Target, the protein component of ribonuclease P from Desulfarculaceae: MTGRDLSLPKTVRLRTRPQYLAVQGDAKRRRSRHFTLLWRPNGLRQSRLGITVTRRVAGAVGRNRVKRLVREFFRHTRAELPSGFDLIVVAAPGAPALSLAQVRQELWELCRNLTPPAPGA

Starting binder, a nanobody of 124 residues: QVQLVESGGGLVQAGGSLRLSCAASERSSSFLYVGWFRQAPGKEREFVAAISLLKGSTDYADSVKGRFTISRDNNKNTISLQMNSLKPEDTAVYYCAALLISRDFRNPDNYDHWGQGTQVTVSS

Here is the predicted structure of the unmutated complex.
Amino acid sequence: MTGRDLSLPKTVRLRTRPQYLAVQGDAKRRRSRHFTLLWRPNGLRQSRLGITVTRRVAGAVGRNRVKRLVREFFRHTRAELPSGFDLIVVAAPGAPALSLAQVRQELWELCRNLTPPAPGA
Amino acid sequence: QVQLVESGGGLVQAGGSLRLSCAASERSSSFLYVGWFRQAPGKEREFVAAISLLKGSTDYADSVKGRFTISRDNNKNTISLQMNSLKPEDTAVYYCAALLISRDFRNPDNYDHWGQGTQVTVSS
Repeated sequence: MTGRDLSLPKTVRLRTRPQYLAVQGDAKRRRSRHFTLLWRPNGLRQSRLGITVTRRVAGAVGRNRVKRLVREFFRHTRAELPSGFDLIVVAAPGAPALSLAQVRQELWELCRNLTPPAPGA
Repeated sequence: QVQLVESGGGLVQAGGSLRLSCAASERSSSFLYVGWFRQAPGKEREFVAAISLLKGSTDYADSVKGRFTISRDNNKNTISLQMNSLKPEDTAVYYCAALLISRDFRNPDNYDHWGQGTQVTVSS
């Protein structure tokens, strides 16, 4: 039973500064050319997405475009991601120029085979 | 643009084994699922197996559970279907297909890309 829910409701988004800071302080990391993915267990049954795009990356229109594309990817894929993680996608310069397909390619590679930290490792 | 290529079909006696492989024409494909379907003469295309490429979970049609194994070969970047204990009723054209977003992977109408198929014939 794969997910038919392609929405991205508020319950699966990081929305507050303390939520973002909690991930940034204790997270695993992966990088691609235009993105960094941070993730950590959240103790919930659902994963949540946060997106960080600074003014060094783009002006307001470009930042909103990157956020829209990242949310589109997550909407299409979150049913196949492990549950119970808080995730932050941090955009790097060049990200606003990417097509949806290019964003999808990079984020797909960052998101495959996500695992929690090994217990007792 | 994206093409899937099946290989490994052929003629085999009942009780035998075959291994099908599915490769994408482009290496940087971001599929969520790869599925195998089959179509026997006079019948509708039916679900055989699928694998999630993000989390690695697998699912099978009841008729093939315990006999078929779908797997990802990370070294070759291909998706394989190992078919053991083959029966004459497994005779069909086998298709691999790719689904880009999270939809019902048992439904062939949801798949975005299809291979051209490979014939599997199981003689009694």

The site is largely helical, taking in target residues H76 to E80 and R104 to W108, with the loop residues R112 and N113 nearby. The nanobody meets it with CDR1, CDR2 and CDR3. Numbering runs sequentially along each chain and follows no antibody scheme. Every structure and binding effect described here is predicted by computation, not measured.

Each trial edits the parent, the best design so far, and is compared with it.

## Trial 1

S30P/I101L gives a predicted loss and is set aside. In CDR1, S30 hydrogen-bonds to target R104 and rests on W108. Proline gives up those bonds and lies against R104, Q105 and W108. In CDR3, leucine touches target H76 as isoleucine does, and binder S102 joins it. Either edit could be responsible.

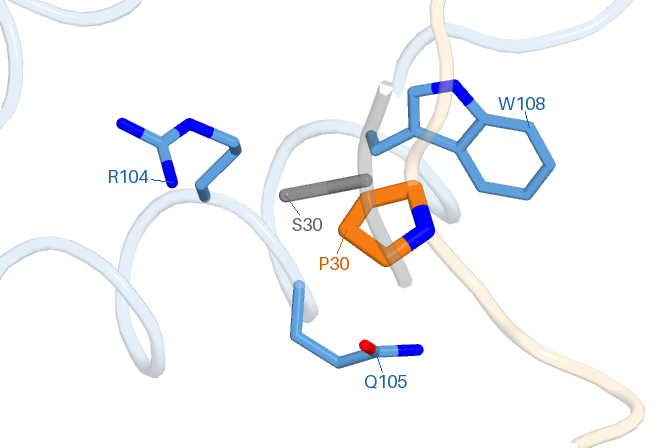
S30P beside target R104, Q105 and W108, with the old side chain gray, the new one orange and target residues blue. Throughout, dashed lines are the polar contacts of just the one model drawn; the text counts only contacts that most of the models share.

## Trial 2

S28N/S30P brings a predicted gain and becomes the parent. In CDR1, N28 keeps the backbone hydrogen bond to target Q105, and its longer amide side chain adds a bond to R112. P30 again trades hydrogen bonds for packing. Since proline features in both trials, the difference presumably comes from adding N28, keeping I101, or both.

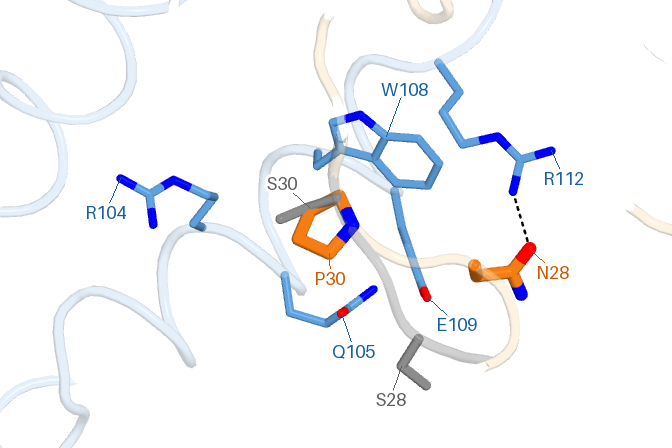
S28N and S30P with target R104, Q105, W108, E109 and R112.

## Trial 3

With F31I/K55Y the predicted loss is large, and the parent stays. F31 in CDR1 makes a backbone hydrogen bond to target W108, while K55 in CDR2 bonds to the backbone of A79 and lies along E80. Tyrosine removes a positive charge beside that acid, which may matter, but the variant has no reliable pose to inspect.

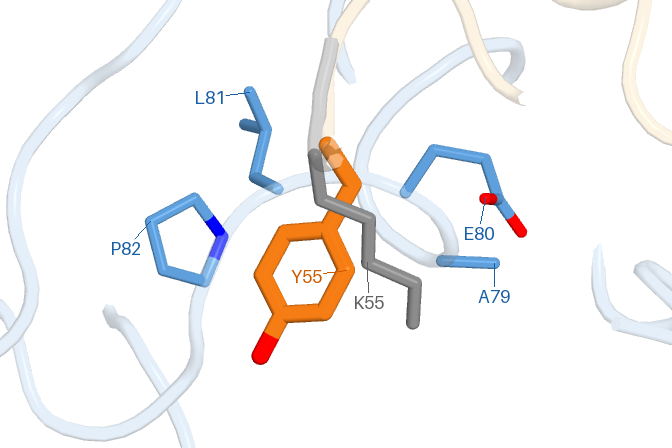
K55Y, overlaid on the parent's pose, near target A79, E80, L81 and P82.

## Trial 4

Y33V/S52P is rejected with a large predicted loss. Y33 in CDR1 and S52 in CDR2 both hydrogen-bond to target E80, and the tyrosine also presses against it. The variant cannot be placed with confidence. Neither valine nor proline has a hydroxyl to offer the carboxylate, a plausible cause.

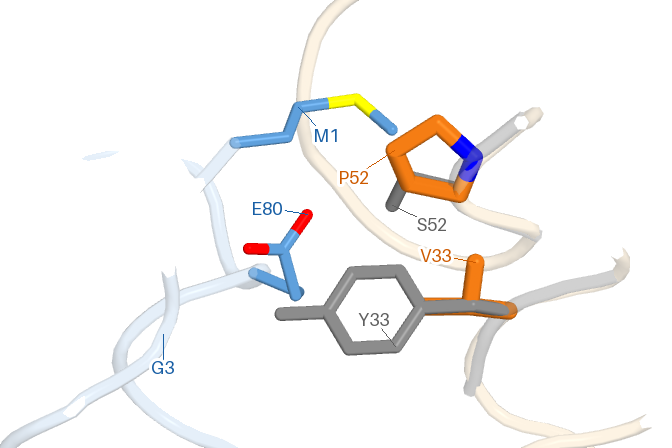
Y33V and S52P, overlaid on the parent's pose, with target M1, G3 and E80.

## Trial 5

A large predicted loss rules out P30S/R103G. The parent's P30 covers target R104, Q105 and W108, and R103 in CDR3 pairs backbone to backbone with G3. No dependable pose emerges. The starting design accommodates S30, so suspicion falls on glycine loosening CDR3, though that edit is not tested alone.

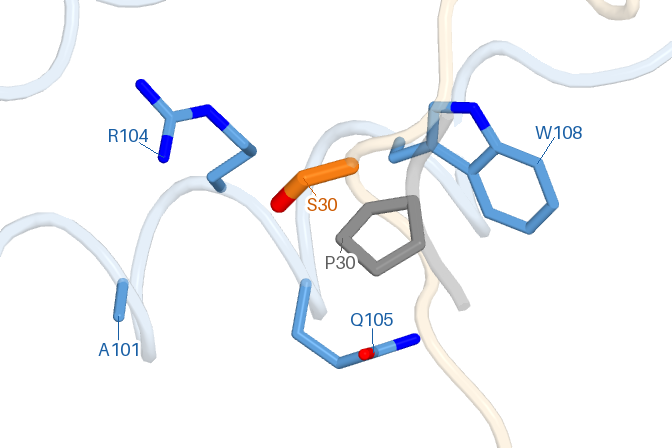
P30S, overlaid on the parent's pose, with target A101, R104, Q105 and W108.

## Trial 6

F31W/Y33E also produces a large predicted loss and is dropped. Its binding mode is uncertain. Tryptophan adds bulk where the CDR1 backbone bonds to target W108. Glutamate replaces a hydrogen-bond donor to target E80 with a like charge, so repulsion is a reasonable guess.

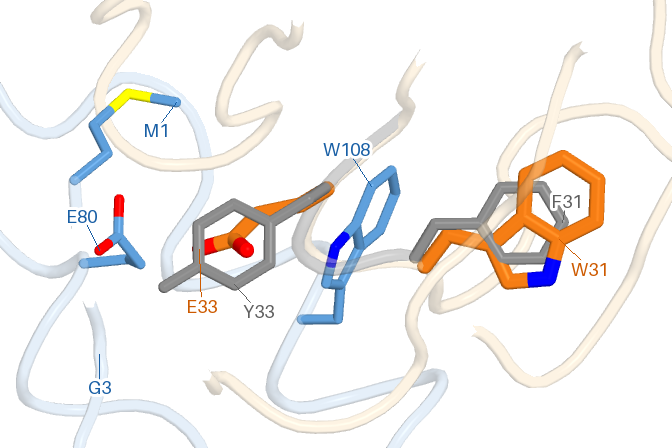
F31W and Y33E, overlaid on the parent's pose, with target M1, G3, E80 and W108.

## Trial 7

For N28Q/L54W, the result is a large predicted loss, leaving the parent unchanged. N28 bonds to target Q105 and R112. L54 in CDR2 sits among E80, W108, C111 and R112, its backbone paired with N113. A rigid indole may be too large there, or glutamine too long at 28; without a trustworthy pose, the question stays open.

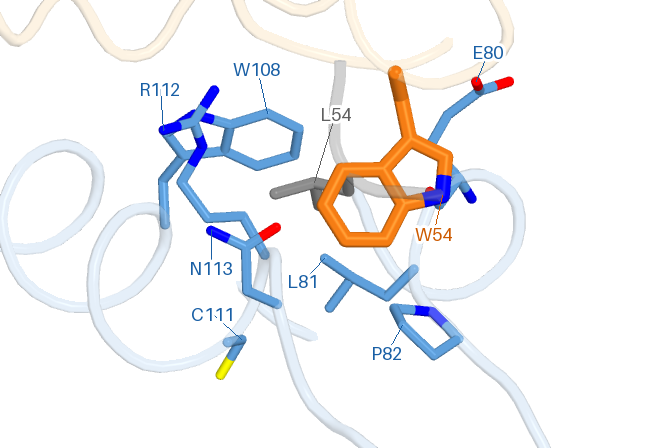
L54W among target E80, L81, P82, W108, C111, R112 and N113.

## Trial 8

S29P/L54M yields a predicted gain and is carried forward as the parent. Like serine, P29 in CDR1 only grazes target Q105 and W108. M54 keeps all of leucine's contacts, and binder K55 loses its bond to target A79. These contacts do not explain the gain. Proline may stiffen CDR1, or flexible methionine may fit its hollow more comfortably.

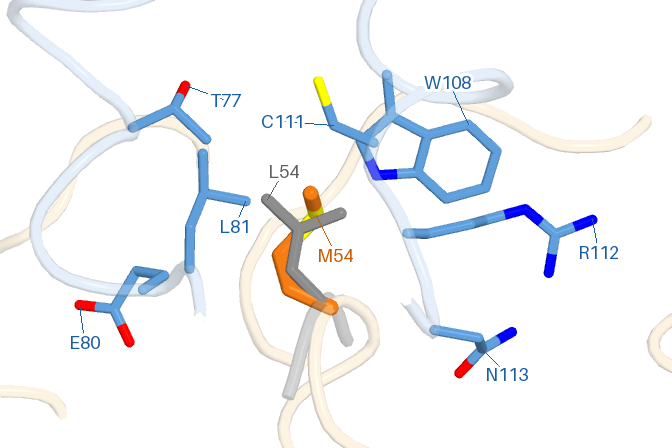
L54M among target T77, E80, L81, W108, C111, R112 and N113.

## Trial 9

S52R/I101L is discarded after a large predicted loss. In the new parent, S52 has no lasting target contact, and I101 rests on target L6 and H76. The variant has no convincing pose. I101L still allows one in trial 1, which suggests that arginine is hard to fit at 52.

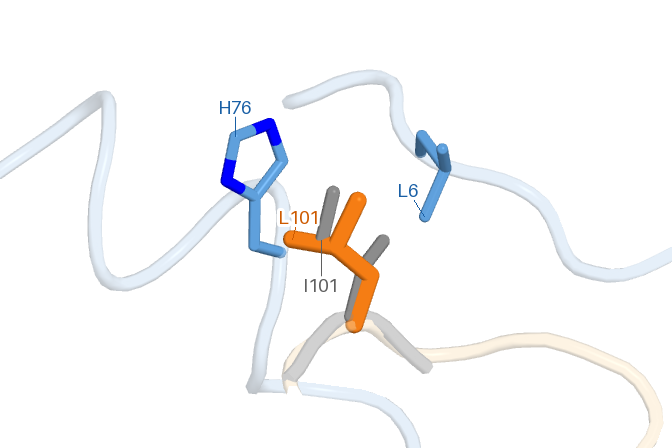
I101L, overlaid on the parent's pose, beside target L6 and H76.

## Trial 10

The predicted loss for N28S/S52R is large as well, and neither edit is kept. N28 now lies against target W108 while retaining its backbone bond to Q105. Placement of the variant is again unreliable. Serine at 28 is tolerated in the starting design, so the recurring S52R is the likelier culprit, despite target E80 being nearby.

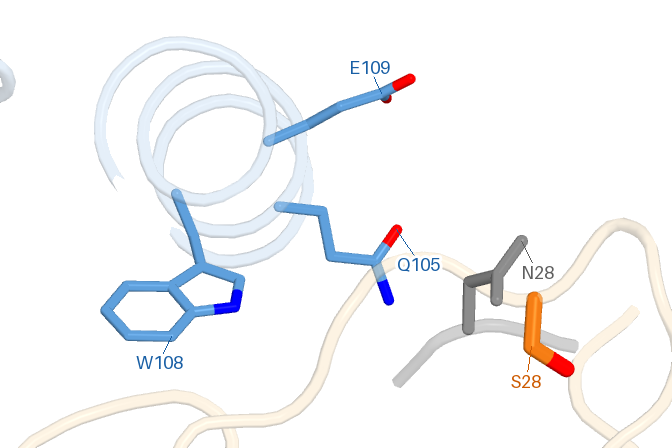
N28S with target Q105, W108 and E109.

## Trial 11

F31Y/R103L leads to a large predicted loss, so the parent stands. F31 bonds to target W108 through its backbone, and R103 now only brushes R4 and L6. Neither side chain has much direct contact to lose, and no clear pose results. One or both may instead support the shape of the binder's loops.

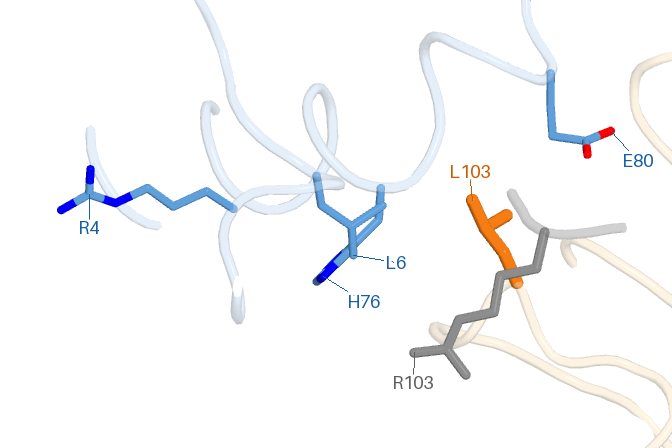
R103L near target R4, L6, H76 and E80.

## Trial 12

P29S/I101F comes out as a predicted loss and is not adopted. S29 stays at the margin, skimming target W108. F101 keeps H76 but exchanges L6 for R104. Binder P30 gains a backbone bond to R104 and leaves Q105. The aromatic ring may suit this spot less well than isoleucine, or CDR1 may miss proline's rigidity.

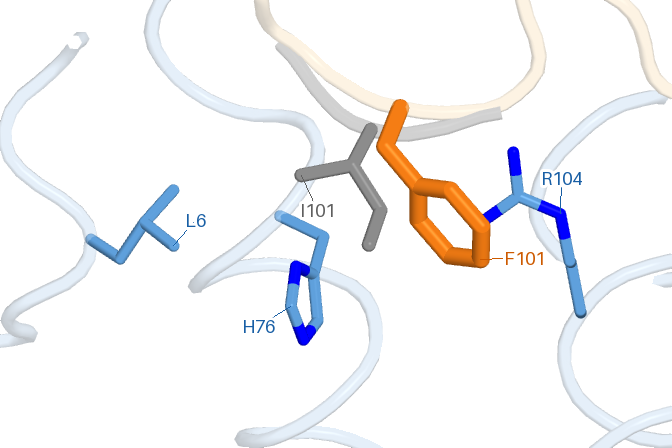
I101F with target L6, H76 and R104.

## Trial 13

N28R/P30R incurs a large predicted loss and goes no further. Compact residues lying against target Q105 and W108 give way to long, positive ones, and no credible pose remains. With target R104 adjacent, repulsion and crowding are both plausible.

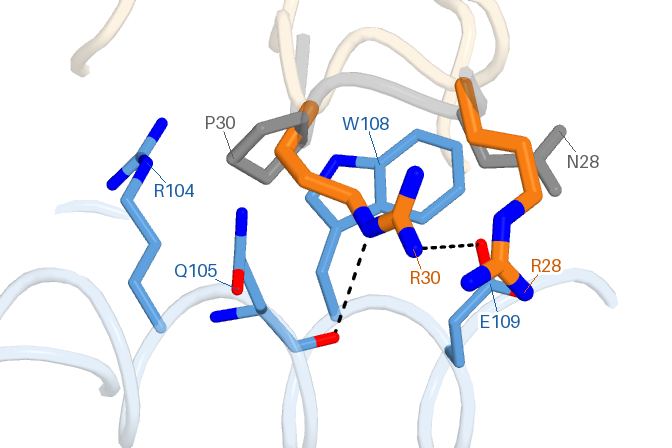
N28R and P30R with target R104, Q105, W108 and E109.

## Trial 14

Y33F/I101F registers a predicted loss, and the parent is retained. F33 still leans on target E80 but lacks the hydroxyl to bond with it, and binder S102 loses its hold on E80 too. F101 keeps H76 without L6, while binder P30 adds a backbone bond to R104. Leaving the acid short of partners probably costs something, although I101F could contribute.

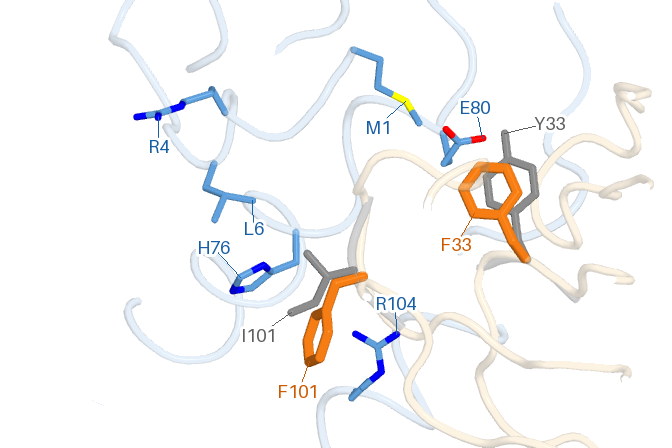
Y33F and I101F with target M1, R4, L6, H76, E80 and R104.

## Trial 15

A large predicted loss follows P30K/F31M, which is abandoned. The parent's proline fits against target R104, Q105 and W108, and F31 bonds to W108; the variant's position is unresolved. Lysine brings positive charge toward R104, as arginine does in trial 13, but losing the F31 ring could matter as much.

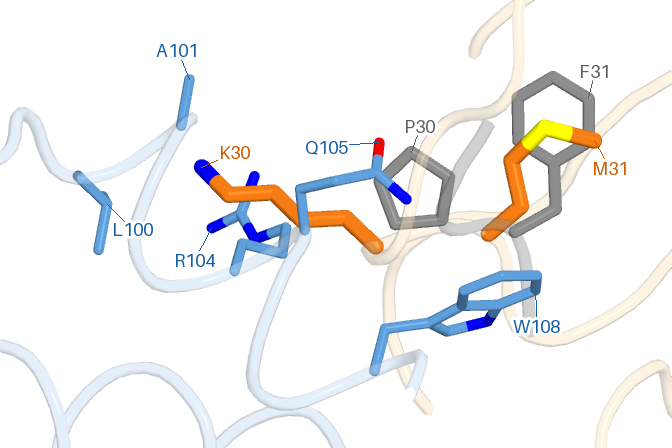
P30K and F31M, overlaid on the parent's pose, with target L100, A101, R104, Q105 and W108.

## Trial 16

I101A/S102T results in a large predicted loss and is not kept. In CDR3, A101 touches target H76 but no longer L6. T102 keeps the backbone pairing with H76 and packs against T77, A79 and E80, but its hydroxyl switches from E80 to the H76 backbone. Binder S52 gains a bond to E80 and M54 reaches L81, while K55 leaves E80. The new contacts apparently cannot repay those surrendered.

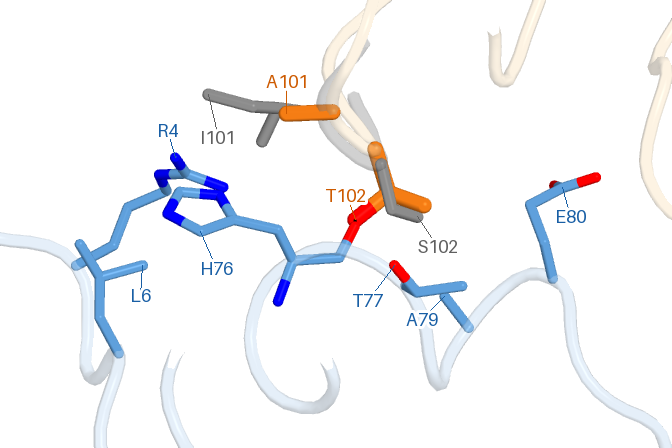
I101A and S102T with target R4, L6, H76, T77, A79 and E80.

## What the target wants

The best design comes from trial 8 and carries S28N/S29P/S30P/L54M. It shows a large predicted gain over the start, with moderate confidence in the modelled interface.

Its sequence: QVQLVESGGGLVQAGGSLRLSCAASERNPPFLYVGWFRQAPGKEREFVAAISLMKGSTDYADSVKGRFTISRDNNKNTISLQMNSLKPEDTAVYYCAALLISRDFRNPDNYDHWGQGTQVTVSS

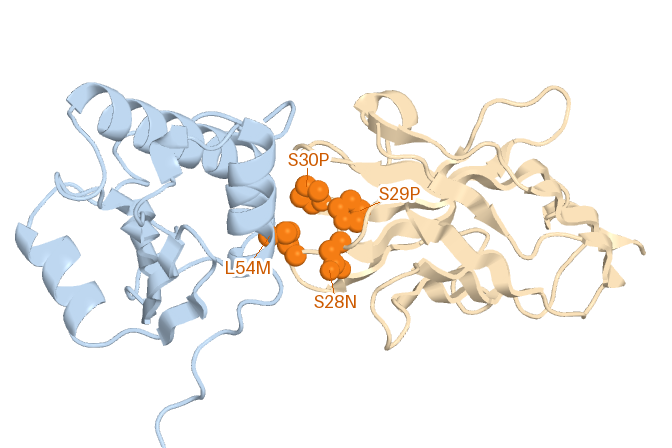
The final complex, with the target pale blue, the binder pale orange and side chains that differ from the start as orange spheres.

Because edits come in pairs, preferences at single positions are inferences. Around target R104, Q105 and W108, the predictions favor a compact, uncharged CDR1 with N28, P29 and P30. They also favor keeping F31, since every variant replacing it loses a reliable pose.

At target E80, they favor hydroxyl donors at binder Y33 and S102, with L32 and K55 packed alongside. Binder position 54 suits a flexible, nonpolar chain such as methionine, nestled among target E80, W108, C111 and R112. At binder 101, isoleucine is preferred for spanning target L6 and H76; variants with leucine, phenylalanine or alanine all fare worse.

The predictions argue against long positive side chains at binder 28, 30 and 52, an acid at 33, tryptophan at 54, and replacing R103 with glycine or leucine.